# Nanobody variants against a Pectinidae POP5-like protein

The target was ribonuclease P/MRP protein subunit POP5-like from Pectinidae, possibly one domain of it.

Target sequence: MVRFKNRYLVCEVVYTESRKKIAPFSEYELYKCIRDAVIKSYGDYGFGVLKSSLSVKHWNSATSIVLIRAKRGAHTMVQSALTFVKKISNNDAFFNTLHIGGTIRSCYKFLVRHHQQQLPGLLRECKTDGERNAVRAAILSCNNAMKNEVDGRDLPKKRSSEAKT

Starting nanobody (VHH), numbered sequentially along the chain: QVQLVETGGGLVQAGGSLRLSCAASGSTSGIFAMGWFRQAPGKEREFVATILWSLDDTYYADSVKGRFTISRDNGKNMVYLQMHSLKPEDTAIYYCAAIVSDPDNPNRLTPYWGQGTQVTVSS

Backbone model:
Amino acid sequence: MVRFKNRYLVCEVVYTESRKKIAPFSEYELYKCIRDAVIKSYGDYGFGVLKSSLSVKHWNSATSIVLIRAKRGAHTMVQSALTFVKKISNNDAFFNTLHIGGTIRSCYKFLVRHHQQQLPGLLRECKTDGERNAVRAAILSCNNAMKNEVDGRDLPKKRSSEAKT
Amino acid sequence: QVQLVETGGGLVQAGGSLRLSCAASGSTSGIFAMGWFRQAPGKEREFVATILWSLDDTYYADSVKGRFTISRDNGKNMVYLQMHSLKPEDTAIYYCAAIVSDPDNPNRLTPYWGQGTQVTVSS
């Protein structure tokens, strides 16, 4: 059942050791960081208002884009608390909120437009054709993963190589 | 863009009271929330109290709940922290913080900090 009372935050995770090509954070580590940030800015009671509605719906470690769901209204605690984050799992890192939408489809539309706008600058910073191809591939993968989340909302998720039966 | 000035710190005996004030100046139309944090010697900065600007919802750390009250002045960008029943454990530098939306990108919030005011509670 789709909940019309949720908000979705599209955030970029920026980290100091970005020389690693894949961000060194799991979805669970991101969730814990967000939970702890809310507690640090609003207390246990503030997190209690948010608790069951808070989730990480999508995390792309190649582009460092994360989709965060929170109950409408309470999402403002997440949005503001993230501004104080300076570390994720003892790595220097922070969140940059790019978009807040009422649906995952709204977030997908934003992400496609965002990447289109960022691409010329990203390619200009590249020094080799290999780097340019890697940037294009990461963006395509990130957009497609979000598209699949939109298209697959009403269907059971398939697990990668693991058997279900 | 936003400057924060704290006043009201000082020395007080255990069981006493103090009122801290924080004035925000500059581009104040984008204030999202304001609050108080504190840092005792050798400890990490910790949350004390926060007020959300839209509905005046207030939140407190468990250690100060029932003793401290955060409030704001309508029409001015002032927040207050009324502290009662002060304990030696409340000794810290108290920082005012504001979270302000960027007028060019309202989804981007920026934290601003005051310089801090010392509160010392002697027994």
């Amino acid at each position: 059942m789709v909940r019309f009372k949720n908000r979705y935050l599209v955030c970029e995770v920026v980290y100091t050791e970005s020389r690693k090509k894949i961000a060194p954070f799991s979805e669970y580590e991101l969730y814990k960081c967000i939970r702890d940030a809310v507690i640090k800015s609003y207390g246990d009671y503030g997190f209690g208002v948010l608790k069951s509605s808070l989730s990480v719906k999508h995390w792309n470690s190649a582009t460092s884009i994360v989709l965060i769901r929170a109950k409408r209204g309470a999402h403002t605690m997440v949005q503001s608390a993230l501004t104080f984050v300076k570390k994720i799992s003892n790595n220097d890192a922070f969140f940059n909120t790019l978009h807040i939408g009422g649906t995952i489809r709204s977030c997908y539309k934003f992400l496609v437009r965002h990447h289109q706008q960022q691409l010329p600058g990203l390619l200009r910073e590249c020094k080799t054709d290999g780097e340019r191809n890697a940037v294009r591939a990461a963006i395509l993968s990130c957009n497609n993963a979000m598209k699949n989340e939109v298209d697959g909302r009403d269907l059971p998720k398939k697990r990668s190589s693991e058997a279900k039966t | 863009q936003v400057q924060l000035v704290e006043t009201g710190g000082g020395l007080v005996q255990a069981g006493g009271s103090l009122r801290l004030s924080c004035a925000a100046s500059g581009s104040t139309s984008g204030i999202f929330a304001m609050g108080w944090f504190r840092q005792a010697p050798g400890k990490e900065r910790e949350f004390v109290a926060t007020i959300l600007w839209s509905l005046d919802d207030t939140y407190y750390a468990d250690s100060v709940k029932g003793r401290f009250t955060i409030s704001r002045d309508n029409g001015k960008n002032m927040v207050y922290l009324q502290m009662h029943s002060l304990k030696p454990e409340d000794t810290a530098i108290y920082y005012c913080a504001a979270i302000v939306s960027d007028p060019d990108n309202p989804n981007r919030l920026t934290p601003y900090w005051g310089q801090g005011t010392q509160v010392t509670v002697s027994s």

All structures and binding outcomes here are computed predictions, not measurements.

## CDR1 and CDR2 around target Tyr42 and Thr76

Leu52Asn, in the binder's CDR2, was predicted to destabilize the complex greatly relative to the starting design. Leu52 had rested against target Tyr42, and with asparagine the nanobody could not be placed reliably. A polar amide was probably a poor substitute for a hydrocarbon side chain beside that ring.

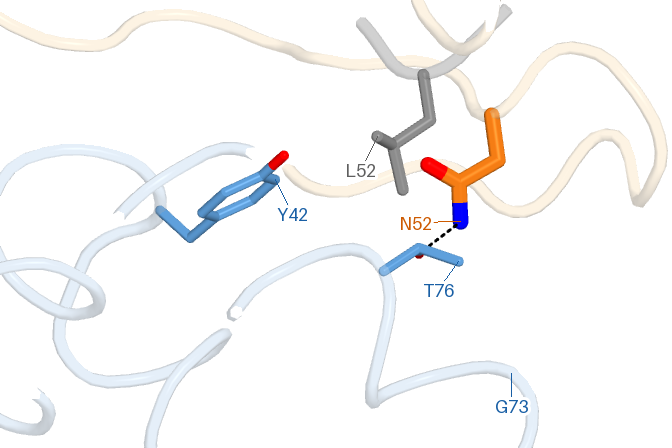
Leu52Asn is shown with the old side chain in gray, the new one in orange, and target Tyr42, Gly73 and Thr76 in blue. Each close-up shows one of several predicted models, with close polar atoms joined by dashes; only those that persist from model to model count as bonds in the text.

Phe32Tyr, in CDR1, gave a poorer predicted binder than the starting design, which remained the running best. Phe32 had touched target Thr76, Gln79 and Ser80. Tyrosine stayed against Thr76 and Ser80 but met Gln79 through a hydrogen bond. Binder Asn107 also traded its packing against target Ile100 for a hydrogen bond to the backbone of target Leu98. The new bonds may not have repaid the lost packing.

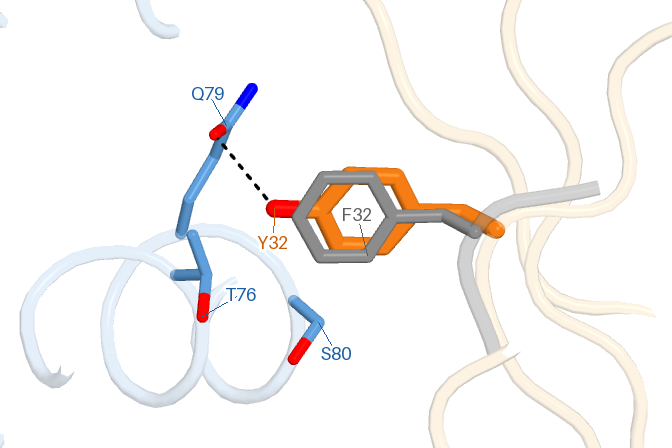
Phe32Tyr is shown beside target Thr76, Gln79 and Ser80.

The CDR2 mutation Thr50Val was expected to hurt badly. Thr50 had hydrogen-bonded to the backbone of target Ser41 while touching target Tyr42, and the variant had no dependable binding position. Valine is nearly the same shape as threonine but has a methyl in place of the hydroxyl, which suggested that the hydrogen bond mattered.

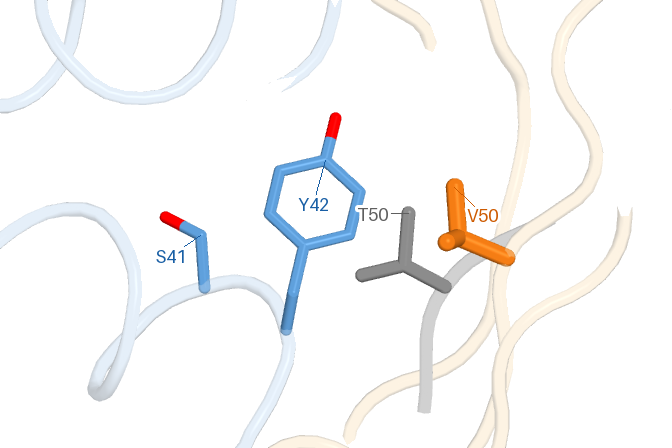
Thr50Val is shown with target Ser41 and Tyr42.

Combining Phe32Tyr, Leu52Trp, Tyr59Glu and Ile99Val across the three CDRs produced a far poorer predicted binder. In the running best, Tyr59 lay against target Tyr42, Tyr45, Gly46 and Met77, and Ile99 against target Ser80 and Phe84. The variant's placement was too uncertain to read new contacts. Putting a charge on that largely nonpolar patch at position 59 could have been costly, but no single mutation could be blamed.

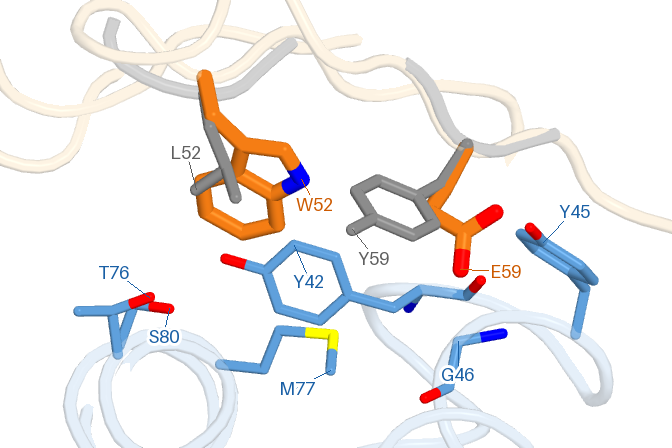
Tyr59Glu and Leu52Trp are overlaid on the earlier design's pose, near target Tyr42, Tyr45, Gly46 and Met77.

## The target helix from Thr76 to Phe84 and its neighboring patch

Pro111Leu, in CDR3, was predicted to destabilize the complex severely. Pro111 had sat against target Thr83 and Phe84, whereas the leucine variant found no convincing fit. Proline restricts the backbone as well as offering a compact nonpolar surface, so its loss may have disturbed both loop shape and packing.

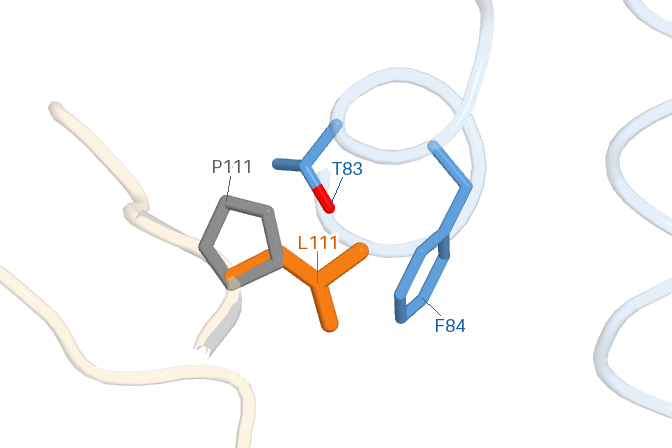
Pro111Leu is overlaid on the earlier design's pose beside target Thr83 and Phe84.

Phe32Gln was expected to hurt binding. The glutamine made no lasting contact with the target, where the CDR1 ring had covered Thr76, Gln79 and Ser80. A flexible polar chain apparently could not stand in for a flat aromatic face on this helix.

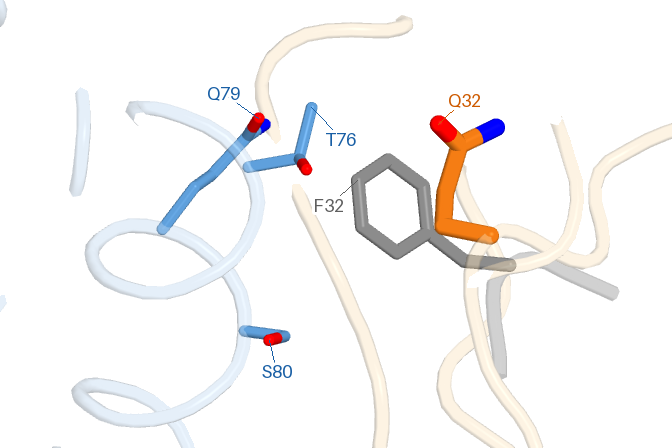
Phe32Gln is shown near target Thr76, Gln79 and Ser80.

In CDR3, Leu109Gln made a much poorer predicted binder. Leu109 had leaned on target Gln79 and Ser80. Glutamine still touched Gln79 and formed a hydrogen bond to the Ser80 backbone, but the nanobody shifted and its Phe32 lost contact with target Gln79. The added bond seemed to come at the expense of the wider fit.

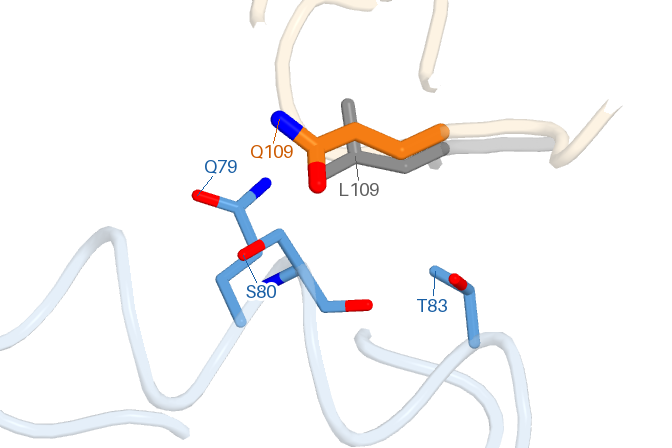
Leu109Gln is shown with target Gln79, Ser80 and Thr83.

Leu109Gly was predicted to be strongly destabilizing. It removed the side chain that had met target Gln79 and Ser80, and no trustworthy arrangement of the complex emerged. Lost packing and a more flexible loop were both plausible causes.

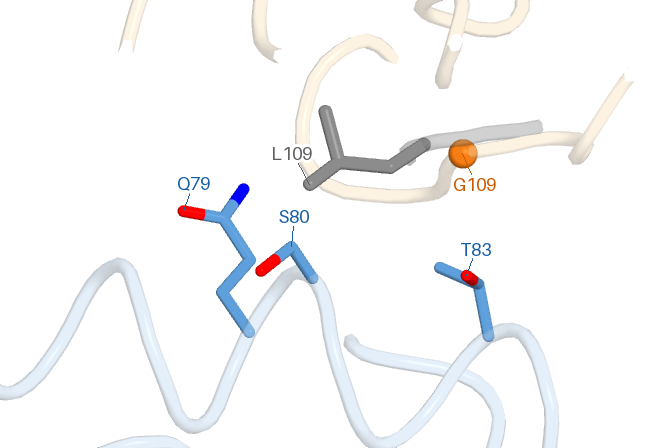
Leu109Gly is shown beside target Gln79, Ser80 and Thr83.

Tyr59Gln, in CDR2, was expected to hurt greatly. The tyrosine had spanned target Tyr42, Tyr45, Gly46 and Met77, and without it the nanobody's position became uncertain. Glutamine is uncharged, so losing the broad ring appeared damaging even when no charge was introduced.

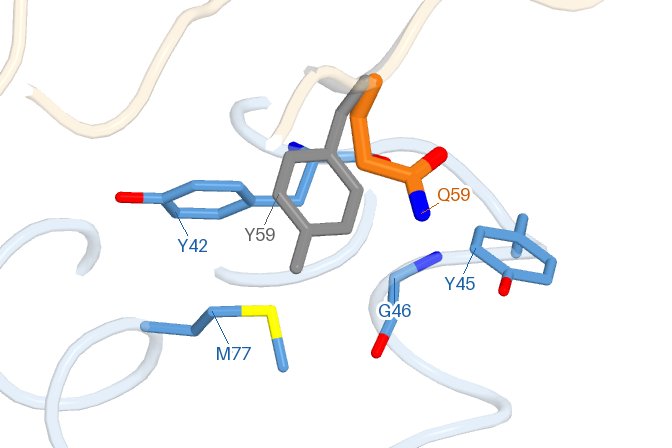
Tyr59Gln is overlaid on the earlier design's pose with target Tyr42, Tyr45, Gly46 and Met77.

## CDR3 along the target helix and strand

Leu109Phe yielded a far poorer predicted binder than the starting design, still the running best. Leucine's contacts with target Gln79 and Ser80 gave way to a complex with no well-defined geometry. Phenylalanine is also hydrophobic, so its larger, stiffer shape may have fitted badly within this version of the loop.

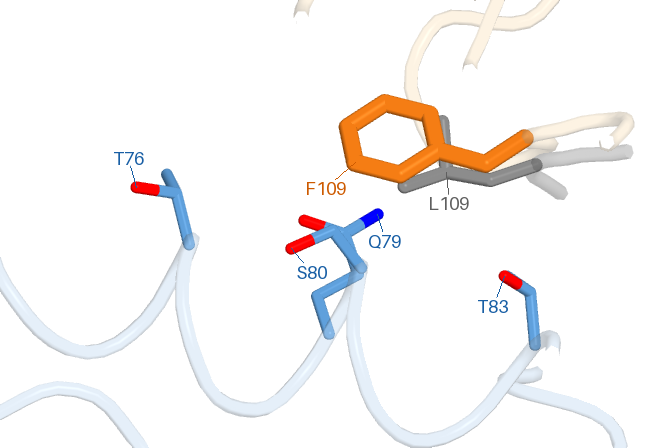
Leu109Phe is shown with target Thr76, Gln79, Ser80 and Thr83.

Ile99Thr, also in CDR3, was predicted to stabilize the complex, and the variant became the running best. Threonine kept isoleucine's contacts with target Ser80 and Phe84, while binder Ala97 newly reached Phe84. No hydrogen bond to the target appeared at position 99, so the benefit may have come from a smaller branched side chain letting the surfaces settle together.

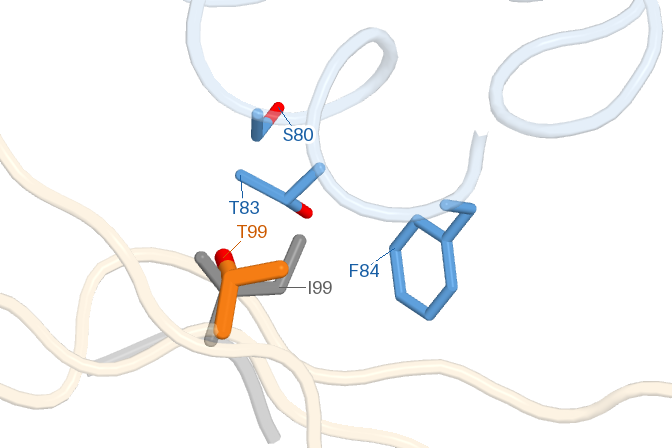
Ile99Thr is shown near target Ser80, Thr83 and Phe84.

Leu109Phe, repeated with Thr99 in place, was expected to hurt severely and was not kept. The ring touched target Gln79, Ser80 and Thr83, just as leucine did in the running best. However, binder Phe32 lost target Gln79 and binder Thr99 lost target Phe84, suggesting that the extra bulk disturbed neighboring contacts.

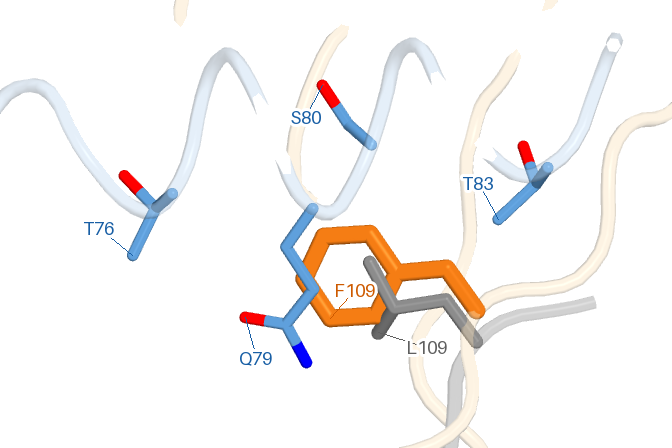
Leu109Phe is shown beside target Thr76, Gln79, Ser80 and Thr83.

Leu55Gly in CDR2, together with Thr99Val, Asn107Ile and Leu109Phe in CDR3, gave a better predicted binder, and all four mutations entered the running best. Position 55 had no stable target contact before or after. Val99, similar in size to threonine, remained against target Ser80 and Phe84. Ile107 preserved a backbone hydrogen bond to target Gln79 and extended its packing from target Ile100 alone to Leu98, His99 and Ile100. Phe109 touched target Gln79 and Ser80 but no longer Thr83, and binder Phe32 again lost Gln79.

Wider nonpolar contact between Ile107 and the target strand was a plausible source of the gain, although no variant isolated it. Whether Phe109 contributed in this setting or was merely tolerated also remained unknown.

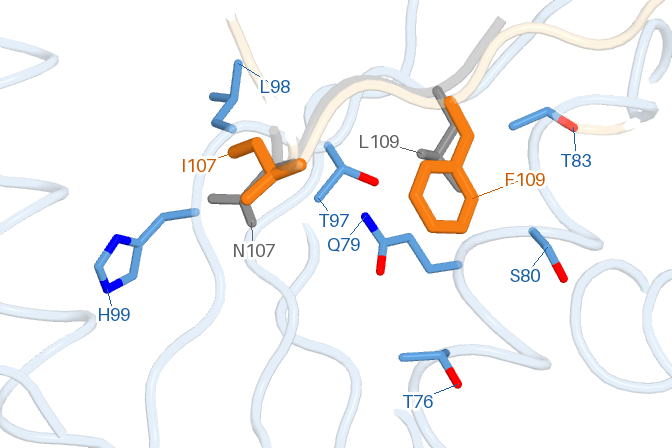
Asn107Ile and Leu109Phe are shown with target Gln79, Ser80, Thr83, Thr97, Leu98 and His99.

## CDR2 and CDR1 beside target Met77

Leu52Trp was predicted to destabilize the complex relative to this running best, so leucine stayed. Tryptophan retained the packing against target Tyr42, added a hydrogen bond to it and reached target Met77. These extra contacts did not explain the outcome, though the large ring may have been awkward to accommodate.

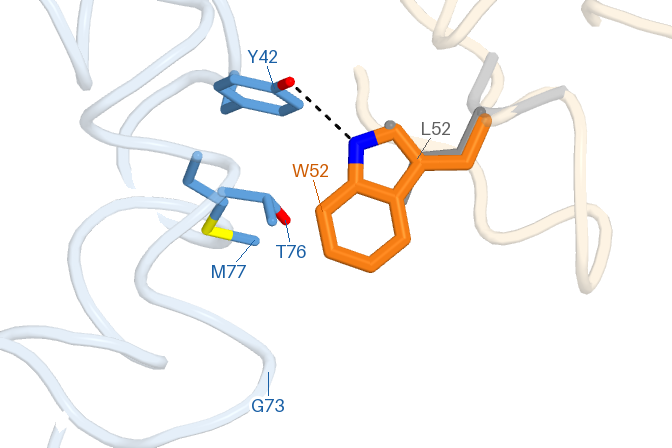
Leu52Trp is shown among target Tyr42, Gly73, Thr76 and Met77.

Phe32Tyr, now made alongside the altered CDR3, was expected to help and was carried forward. The ring stayed against target Thr76 and Ser80, and tyrosine added hydrogen bonds to the Thr76 side chain and the backbones of Thr76 and Met77. In the starting design, the same mutation had bonded to target Gln79 instead and given up packing there. Here Phe32 had no Gln79 contact left to lose, which may explain why the hydroxyl became a net gain.

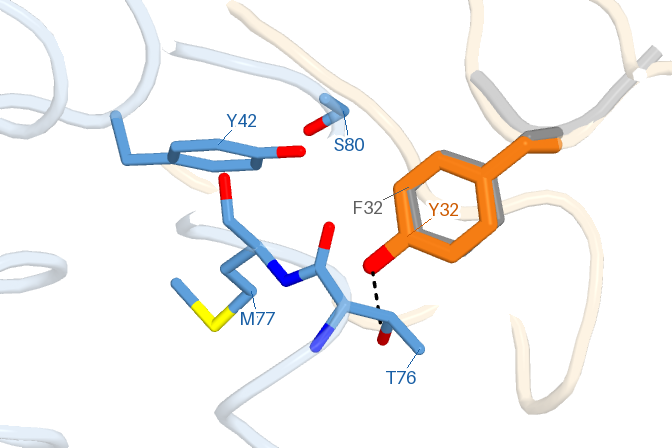
Phe32Tyr is shown with target Tyr42, Thr76, Met77 and Ser80.

## The whole interface

The best design overall carried Phe32Tyr, Leu55Gly, Ile99Val, Asn107Ile and Leu109Phe, and was a far better predicted binder than the starting nanobody, with a confidently modeled interface.

Final sequence: QVQLVETGGGLVQAGGSLRLSCAASGSTSGIYAMGWFRQAPGKEREFVATILWSGDDTYYADSVKGRFTISRDNGKNMVYLQMHSLKPEDTAIYYCAAVVSDPDNPIRFTPYWGQGTQVTVSS

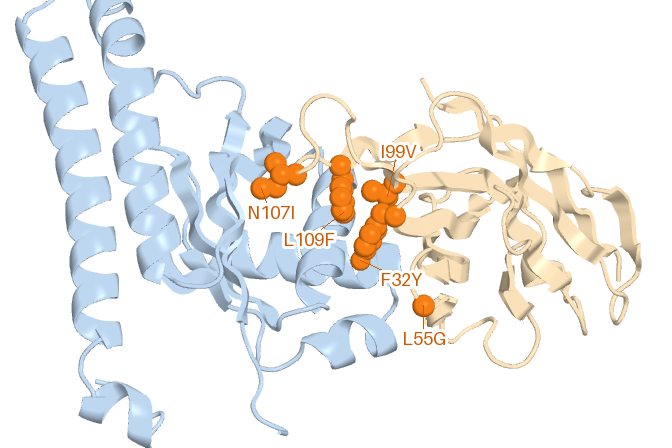
The final complex is shown with the target in pale blue, the binder in pale orange, and side chains that differ from the start as orange spheres.

Around target Ser41 and Tyr42, the predictions favored a hydroxyl at binder position 50 to bond with the target backbone, a medium-sized nonpolar side chain at 52 and an aromatic ring at 59. Binder framework residues Phe47 and Trp113 added packing against target Lys40 to Gly43 and Phe84, respectively, but were never varied. Nor was binder Asp62, which stayed near the like charge of target Asp44.

Along the target helix from Thr76 to Phe84, the predictions favored proline at binder position 111, a small branched residue such as threonine or valine at 99, and an aromatic ring at 32, with tyrosine preferred where it could bond to target Thr76 and Met77. Position 109 called for a hydrophobic residue: leucine, or phenylalanine only in the company of Gly55, Val99 and Ile107. In that favored combination, Ile107 lay along the target strand.

The predictions argued against replacing packing residues at 32, 52, 59 or 109 with polar amides, removing the hydroxyl at 50 or the side chain at 109, and putting tryptophan at 52 or leucine at 111. An extra hydrogen bond did not by itself mean better predicted binding, and a mutation disfavored in one design could be favored in another.